Mutating a nanobody against phosphoglycerate kinase

The starting design is a 125-residue nanobody that the prediction cannot place on its target, phosphoglycerate kinase, with any confidence. All structures and binding effects here are computed, and none has been measured in a lab.

Target sequence (possibly a single domain): MGLDMYAYATADTFDAEVDFIPKTAAEIAYWRKHPNLHGWMEKLYYAKGGHDIDFNCANVALTVEDLDRLEADIRAKALPFTEGFFFGESDGSEVEGDLAFIVAARAAIVEGKTVFYTAWW

Starting nanobody: EVQLQASGGGFVQPGGSLRLSCAASGYTSSRLPMGWFRQAPGKEREFVSAIGPGIPGSTYYADSVKGRFTISRDNSKNTVYLQMNSLRAEDTATYYCAPAWRLRGGGWVPSEDYWGQGTQVTVSS

In silico complex, binder last:
């Protein structure tokens, strides 16, 4: 049991930035028990009008502007402190993987793909 | 391109068991959430079970199958399984596998581009 977190790239296009259903997806990043990143994504999800009450198994797209903000927050060690019963803790060791995701996500967007985040817990 | 092939269906008496398999090709390094759906003649498609891409993946079941069905996956074989025990006549349907995504309001839907022919399960005396 625990927080599993994924980023995907898809060639699909959507009318909404949340709660969409992809037809295809390729994984570009994976995290386990990184709750502060999950909390950042949860705030983004609800800011974009997401409707899933638990932000569990729900999708949120990231734009270049979102990635710019996320990268800045990662580098500033400013991801929101976040708790959940099975989420574990963010301990600072995740920064390299977080930045690798940013690189992969930007590359996918340059290729014309949509990048999105989802988590299962 | 991901292609999904469901197999393992058949005829079984009530109370019996079957194990369905869903083999994926083209899942190179991707880990997708996967699910089983079923459709009986004249009825709408119904969610059966889903499994997250993690190890172990989180599992979800329709109320009608909880305690009787078990979803699992073997990522080394790109295969998802559905162990169906204590089968009942109302489990008779064509079973399909696909990537599974949760909708607003808690429903589950497949990625329909992967929707193949399925495998028939018939539970009858």
């Amino acid at each position: 049991m625990g927080l599993d977190m994924y980023a995907y790239a898809t060639a699909d296009t959507f009318d909404a930035e949340v709660d969409f259903i992809p037809k295809t997806a390729a994984e570009i990043a994976y995290w386990r028990k990184h709750p502060n990143l999950h909390g950042w994504m949860e705030k983004l999800y609800y800011a974009k009008g997401g409707h899933d009450i638990d932000f569990n198994c729900a999708n949120v797209a990231l734009t270049v502007e979102d990635l710019d903000r996320l990268e800045a927050d990662i580098r500033a060690k400013a991801l929101p402190f976040t708790e959940g019963f099975f989420f574990g803790e963010s301990d600072g060791s995740e920064v390299e993987g977080d930045l690798a995701f940013i690189v992969a996500a930007r590359a996918a967007i340059v290729e014309g793909k949509t990048v999105f985040y989802t988590a299962w817990w | 391109e991901v292609q999904l092939q469901a197999s393992g269906g058949g005829f079984v008496q009530p109370g019996g068991s079957l194990r369905l398999s869903c083999a994926a090709s083209g899942y190179t390094s991707s880990r997708l959430p996967m699910g089983w759906f079923r459709q009986a003649p004249g009825k709408e498609r119904e969610f059966v079970s889903a499994i997250g891409p993690g190890i172990p993946g989180s599992t979800y079941y329709a109320d009608s199958v909880k305690g009787r069905f078990t979803i699992s996956r073997d990522n080394s074989k790109n295969t998802v399984y559905l162990q169906m025990n204590s089968l009942r006549a109302e489990d008779t349907a064509t079973y399909y596998c696909a990537p599974a995504w949760r909708l607003r309001g808690g429903g589950w839907v497949p990625s329909e581009d992967y929707w193949g022919q399925g495998t028939q399960v018939t539970v009858s005396s």

Numbering runs sequentially along each chain, with no antibody scheme. Each step mutates the template, meaning the best design so far.

Step 1, S111H in CDR3, ranks worse than the start. Neither the serine nor the histidine version has a reliable pose, so contacts cannot explain why.

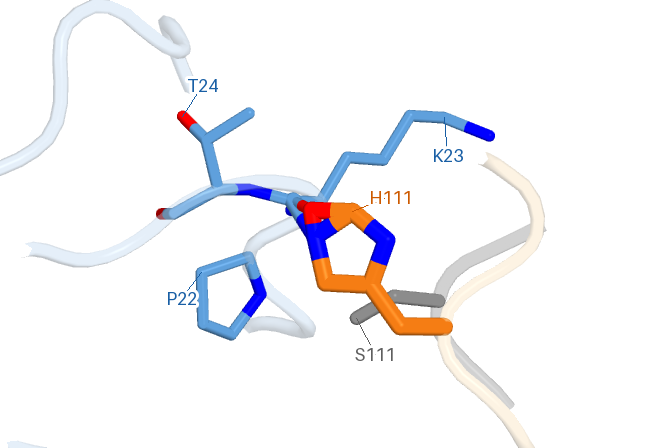
S111H near target Pro22, Lys23 and Thr24, with the old side chain gray, the new one orange and target residues blue. Each close-up shows one of several predicted models, with close polar atoms joined by dashes; only those that persist from model to model count as bonds in the text.

Step 2, P53I in CDR2, also underperforms in silico. The placement is uncertain with either residue, and the start remains the template.

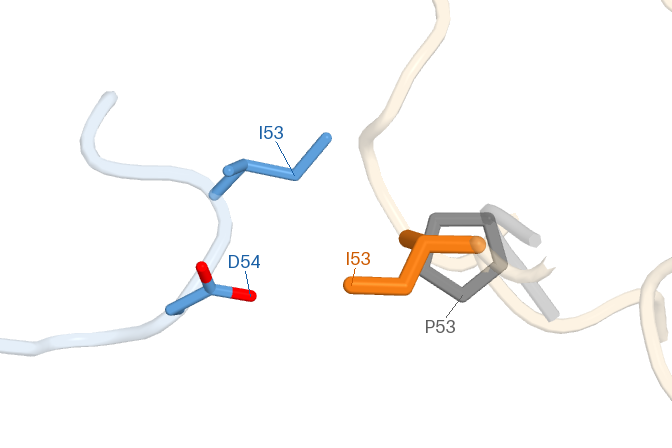
P53I near the target's Ile53 and Asp54, with the old binder laid onto the new pose.

Step 3, L103T in CDR3, is predicted to be helpful and is kept. The nanobody now has a credible pose, in which the smaller, more polar Thr103 just grazes target Ile21. So light a contact hardly explains the gain; the loop may simply settle more easily without the leucine.

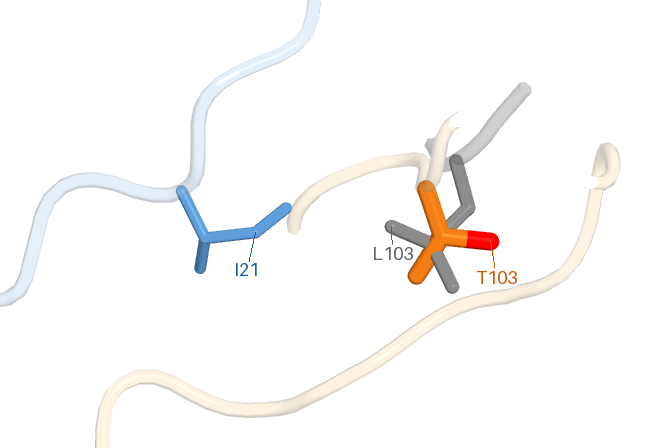
L103T beside target Ile21.

Step 4 combines R31S in CDR1 with G57D and S58K in CDR2, and it outperforms the template in silico. Arg31 lay against target Tyr6, Glu27 and Tyr30 and formed a salt bridge with Glu27. Ser31 retains only a backbone hydrogen bond to target Tyr8. Position 57 makes no lasting contact either way.

Ser58 hydrogen bonded to the backbone of target Trp121. The longer Lys58 bonds to the Gly2 backbone instead, lies against Trp120 and Trp121, and pairs with Asp4, although it also nears the positive Arg32. Elsewhere, binder Pro53 gains a backbone bond to target Tyr6, and binder Asp113 meets target Lys23. All three mutations carry forward, and none can be credited alone.

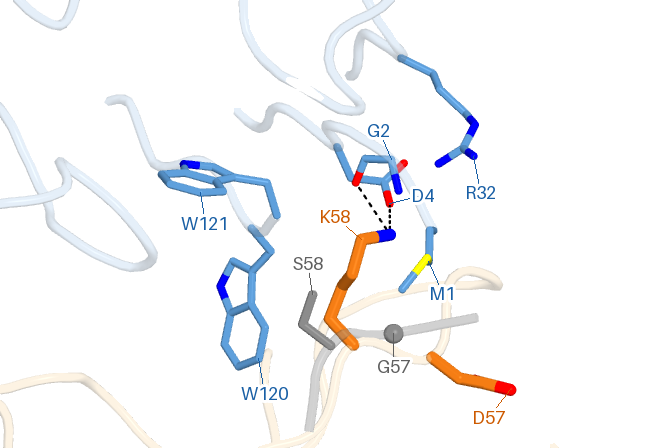
S58K and G57D with target Met1, Gly2, Asp4, Arg32, Trp120 and Trp121.

Step 5, Y114S in CDR3, ranks better and joins the template. Tyr114 rested on target Lys23, whereas the serine has no persistent contact. Binder Asp113 also leaves Lys23, and binder Tyr60 loses its hydrogen bond to the target's Trp121 backbone. These losses do not account for the improvement.

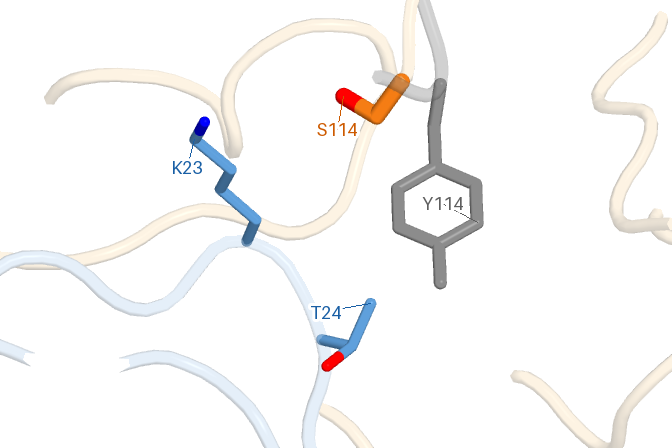
Y114S near target Lys23 and Thr24.

Step 6, D57I in CDR2, is predicted to be very harmful and is dropped. Asp57 sat near the like-charged target Asp4, and isoleucine removes that apparent repulsion without finding a partner. The cause may lie within the loop, since aspartate, like the original glycine, tolerates turn geometries that a beta-branched residue resists.

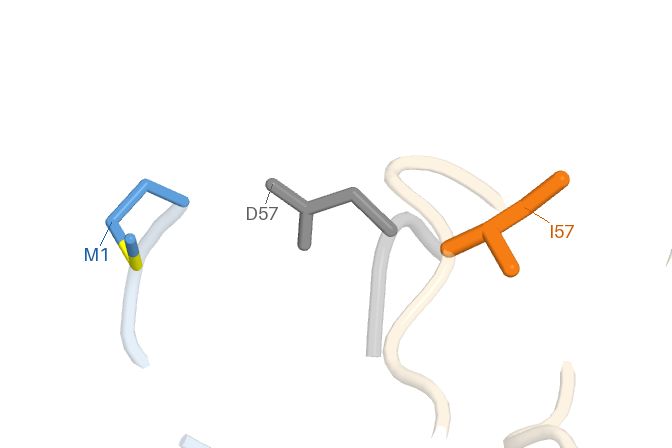
D57I near target Met1.

Step 7, G52F in CDR2, is predicted to stabilize the complex and is carried forward. Glycine only brushed target Trp120, while the phenylalanine ring packs against both Trp120 and Cys57, plausibly filling a hydrophobic gap. Binder Pro53 switches its backbone hydrogen bond from target Tyr6 to Trp120, and binder Ile55 gains backbone bonds to target Asp4 and Arg32. Binder Lys58 no longer sits close to Arg32, though binder Tyr60 loses a bond to target Asn56.

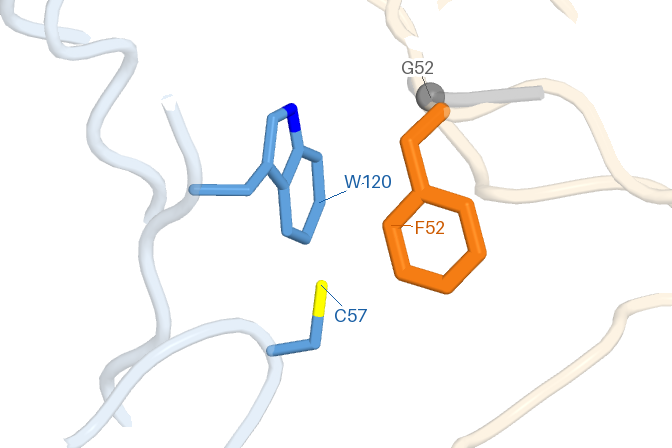
G52F with target Cys57 and Trp120.

Step 8, E112D in CDR3, ranks worse, so the glutamate stays. Glu112 lay along target Lys23, and aspartate, with the same charge but one less methylene, seems too short to reach. The salt bridge from binder Arg102 to target Asp52 disappears too.

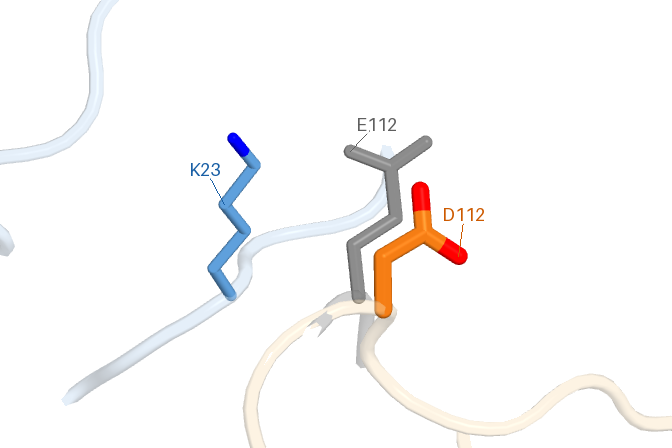
E112D beside target Lys23.

Step 9, P33E in CDR1, underperforms badly in silico and is discarded. Pro33 sat against target Trp120, and with glutamate there the nanobody no longer docks convincingly. A flexible, charged side chain is probably a poor substitute for a rigid, nonpolar ring on this aromatic surface.

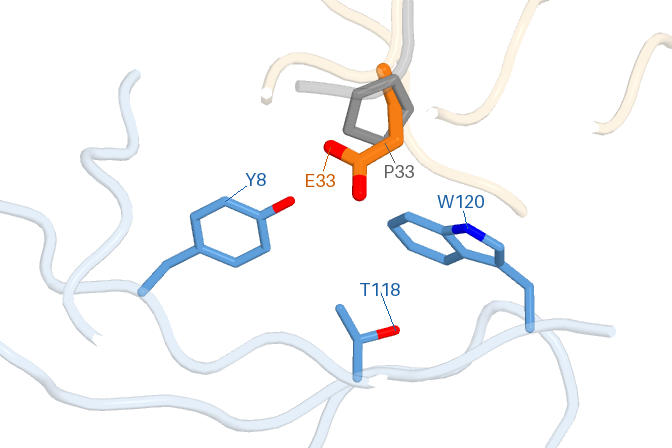
P33E near target Tyr8, Thr118 and Trp120, with the variant laid onto the earlier design's pose.

Step 10, P53A in CDR2, ranks far below the template. Pro53 packed on target Tyr6 and Trp120, with a backbone hydrogen bond to the latter. Alanine makes backbone bonds to both but packs on neither. Binder Ser31 shifts from target Glu27 toward Tyr6 and Tyr8, and binder Trp101 reaches target Asn59, evidently without making up the loss.

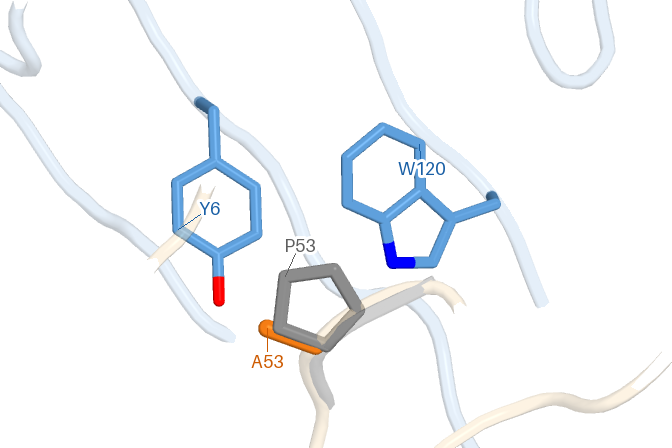
P53A with target Tyr6 and Trp120.

Step 11, P53R, is predicted to destabilize the complex greatly. Arginine packs on and hydrogen bonds to target Tyr6 and adds a salt bridge to Glu27, but lacks proline's packing on Trp120. Binder Ile55 also loses its bond to target Asp4, and binder Pro56 comes off target Met1. With isoleucine, alanine and arginine all ranking lower, proline's ring likely matters for shaping CDR2, and it stays.

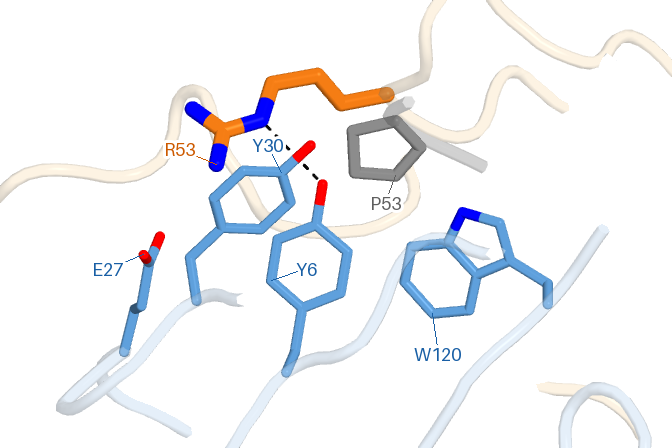
P53R with target Tyr6, Glu27, Tyr30 and Trp120.

Step 12, G54F in CDR2, ranks much worse. Gly54 lightly touched target Asp4 and Tyr6, and the phenylalanine variant has no dependable pose. There may be no room for a ring here, or the turn may need glycine's backbone freedom.

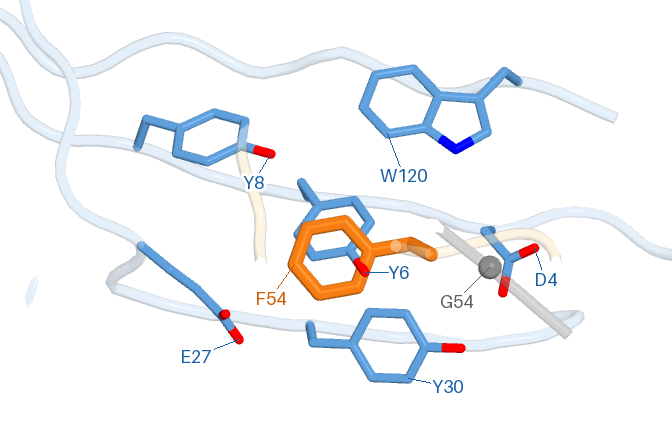
G54F near target Asp4, Tyr6, Tyr8, Glu27, Tyr30 and Trp120, with the variant laid onto the earlier design's pose.

Step 13, G54P, is likewise predicted to be very harmful. Glycine's light contact with target Asp4 and Tyr6 again gives way to an uncertain placement. Proline is smaller than phenylalanine but restricts the backbone, so both results suggest a tight turn that needs Gly54, which is retained.

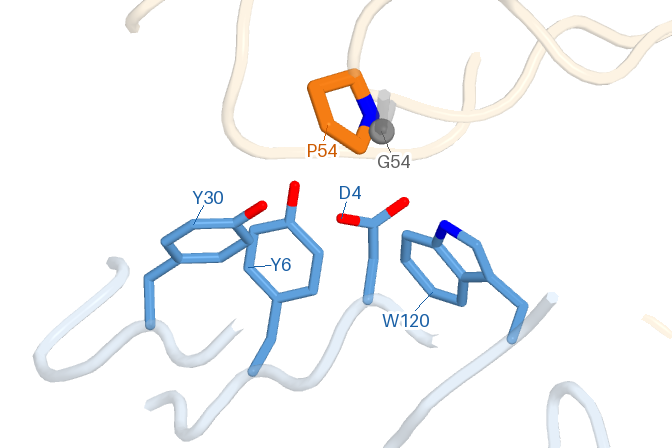
G54P near target Asp4, Tyr6, Tyr30 and Trp120.

Step 14, L32M in CDR1, underperforms by a wide margin in silico and is not kept. Leucine nestled against target Tyr8 and Ala25, while methionine holds on to Ala25 but trades Tyr8 for Thr24. Binder Pro53 loses its packing on target Tyr6, and binder Arg102 its links to target Asp52 and Asn56. Binder Ser31 and Trp101 do gain contacts with target Tyr6 and Asn59, respectively. Leucine's branched shape appears to seat the loops better.

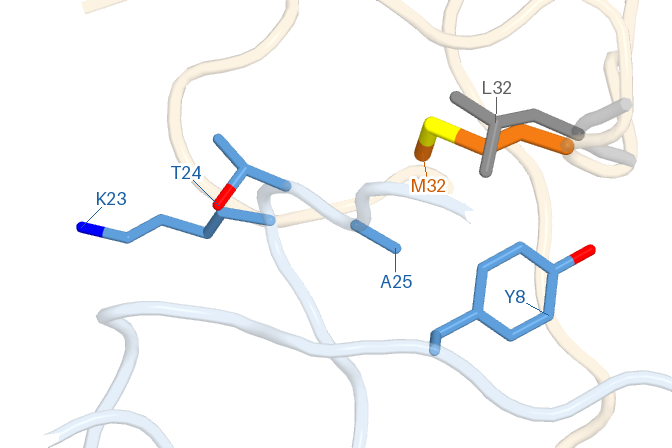
L32M with target Tyr8, Lys23, Thr24 and Ala25.

Step 15, V109A in CDR3, ranks better and is kept. Both side chains rest on target Ile21. With alanine, binder Tyr60 packs on target Cys57 and binder Trp101 on target Tyr8, while Trp101 and Arg102 give up hydrogen bonds to the target backbone at Pro22 and Asn56. The smaller residue may let its neighbors settle closer.

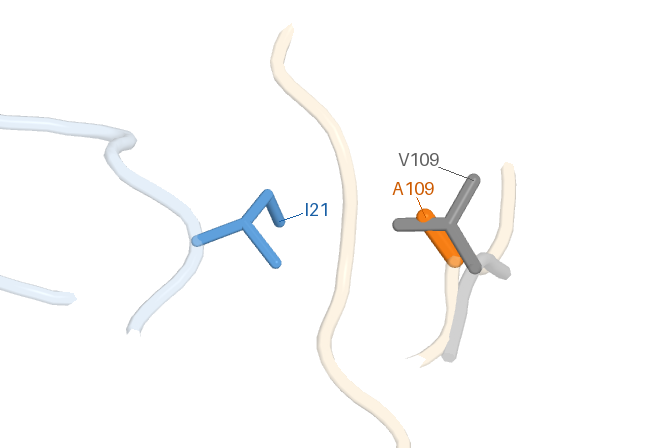
V109A beside target Ile21.

That makes the step 15 design the best overall. It carries R31S, G52F, G57D, S58K, L103T, V109A and Y114S, ranks far better than the start, and has a confidently predicted interface.

Final nanobody: EVQLQASGGGFVQPGGSLRLSCAASGYTSSSLPMGWFRQAPGKEREFVSAIFPGIPDKTYYADSVKGRFTISRDNSKNTVYLQMNSLRAEDTATYYCAPAWRTRGGGWAPSEDSWGQGTQVTVSS

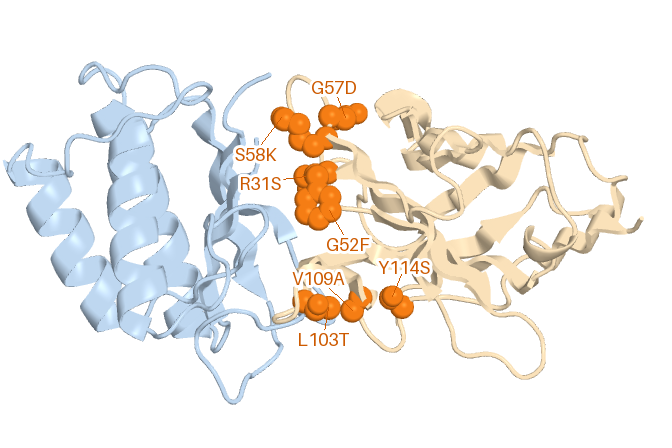
The whole final complex, with the target pale blue, the binder pale orange and side chains that differ from the start as orange spheres.

The predictions favor a binder that covers the target's aromatic strand residues with well-fitted nonpolar side chains. Binder Pro33, Phe52 and Pro53 meet target Trp120, Pro53 also covers Tyr6, and Leu32 and Trp101 share Tyr8 and Ala25. Target Cys57 is contacted by binder Phe52, Tyr60, Arg102 and Trp108.

Around this core, the favored design has long positive side chains, with Lys58 pairing with target Asp4 and Arg102 with target Asp52. Binder Glu112 has the length to reach target Lys23, and the backbone of binder Ile55 bonds to target Asp4 and Arg32. Small residues suit binder positions 103, 109 and 114.

The changes to avoid, going by the predictions, are replacing the binder's Pro53 or Gly54, putting an acid at 33, methionine at 32 or isoleucine at 57, and shortening Glu112. A new salt bridge or hydrogen bond is not expected to pay off if it costs the fit against the target's aromatic rings.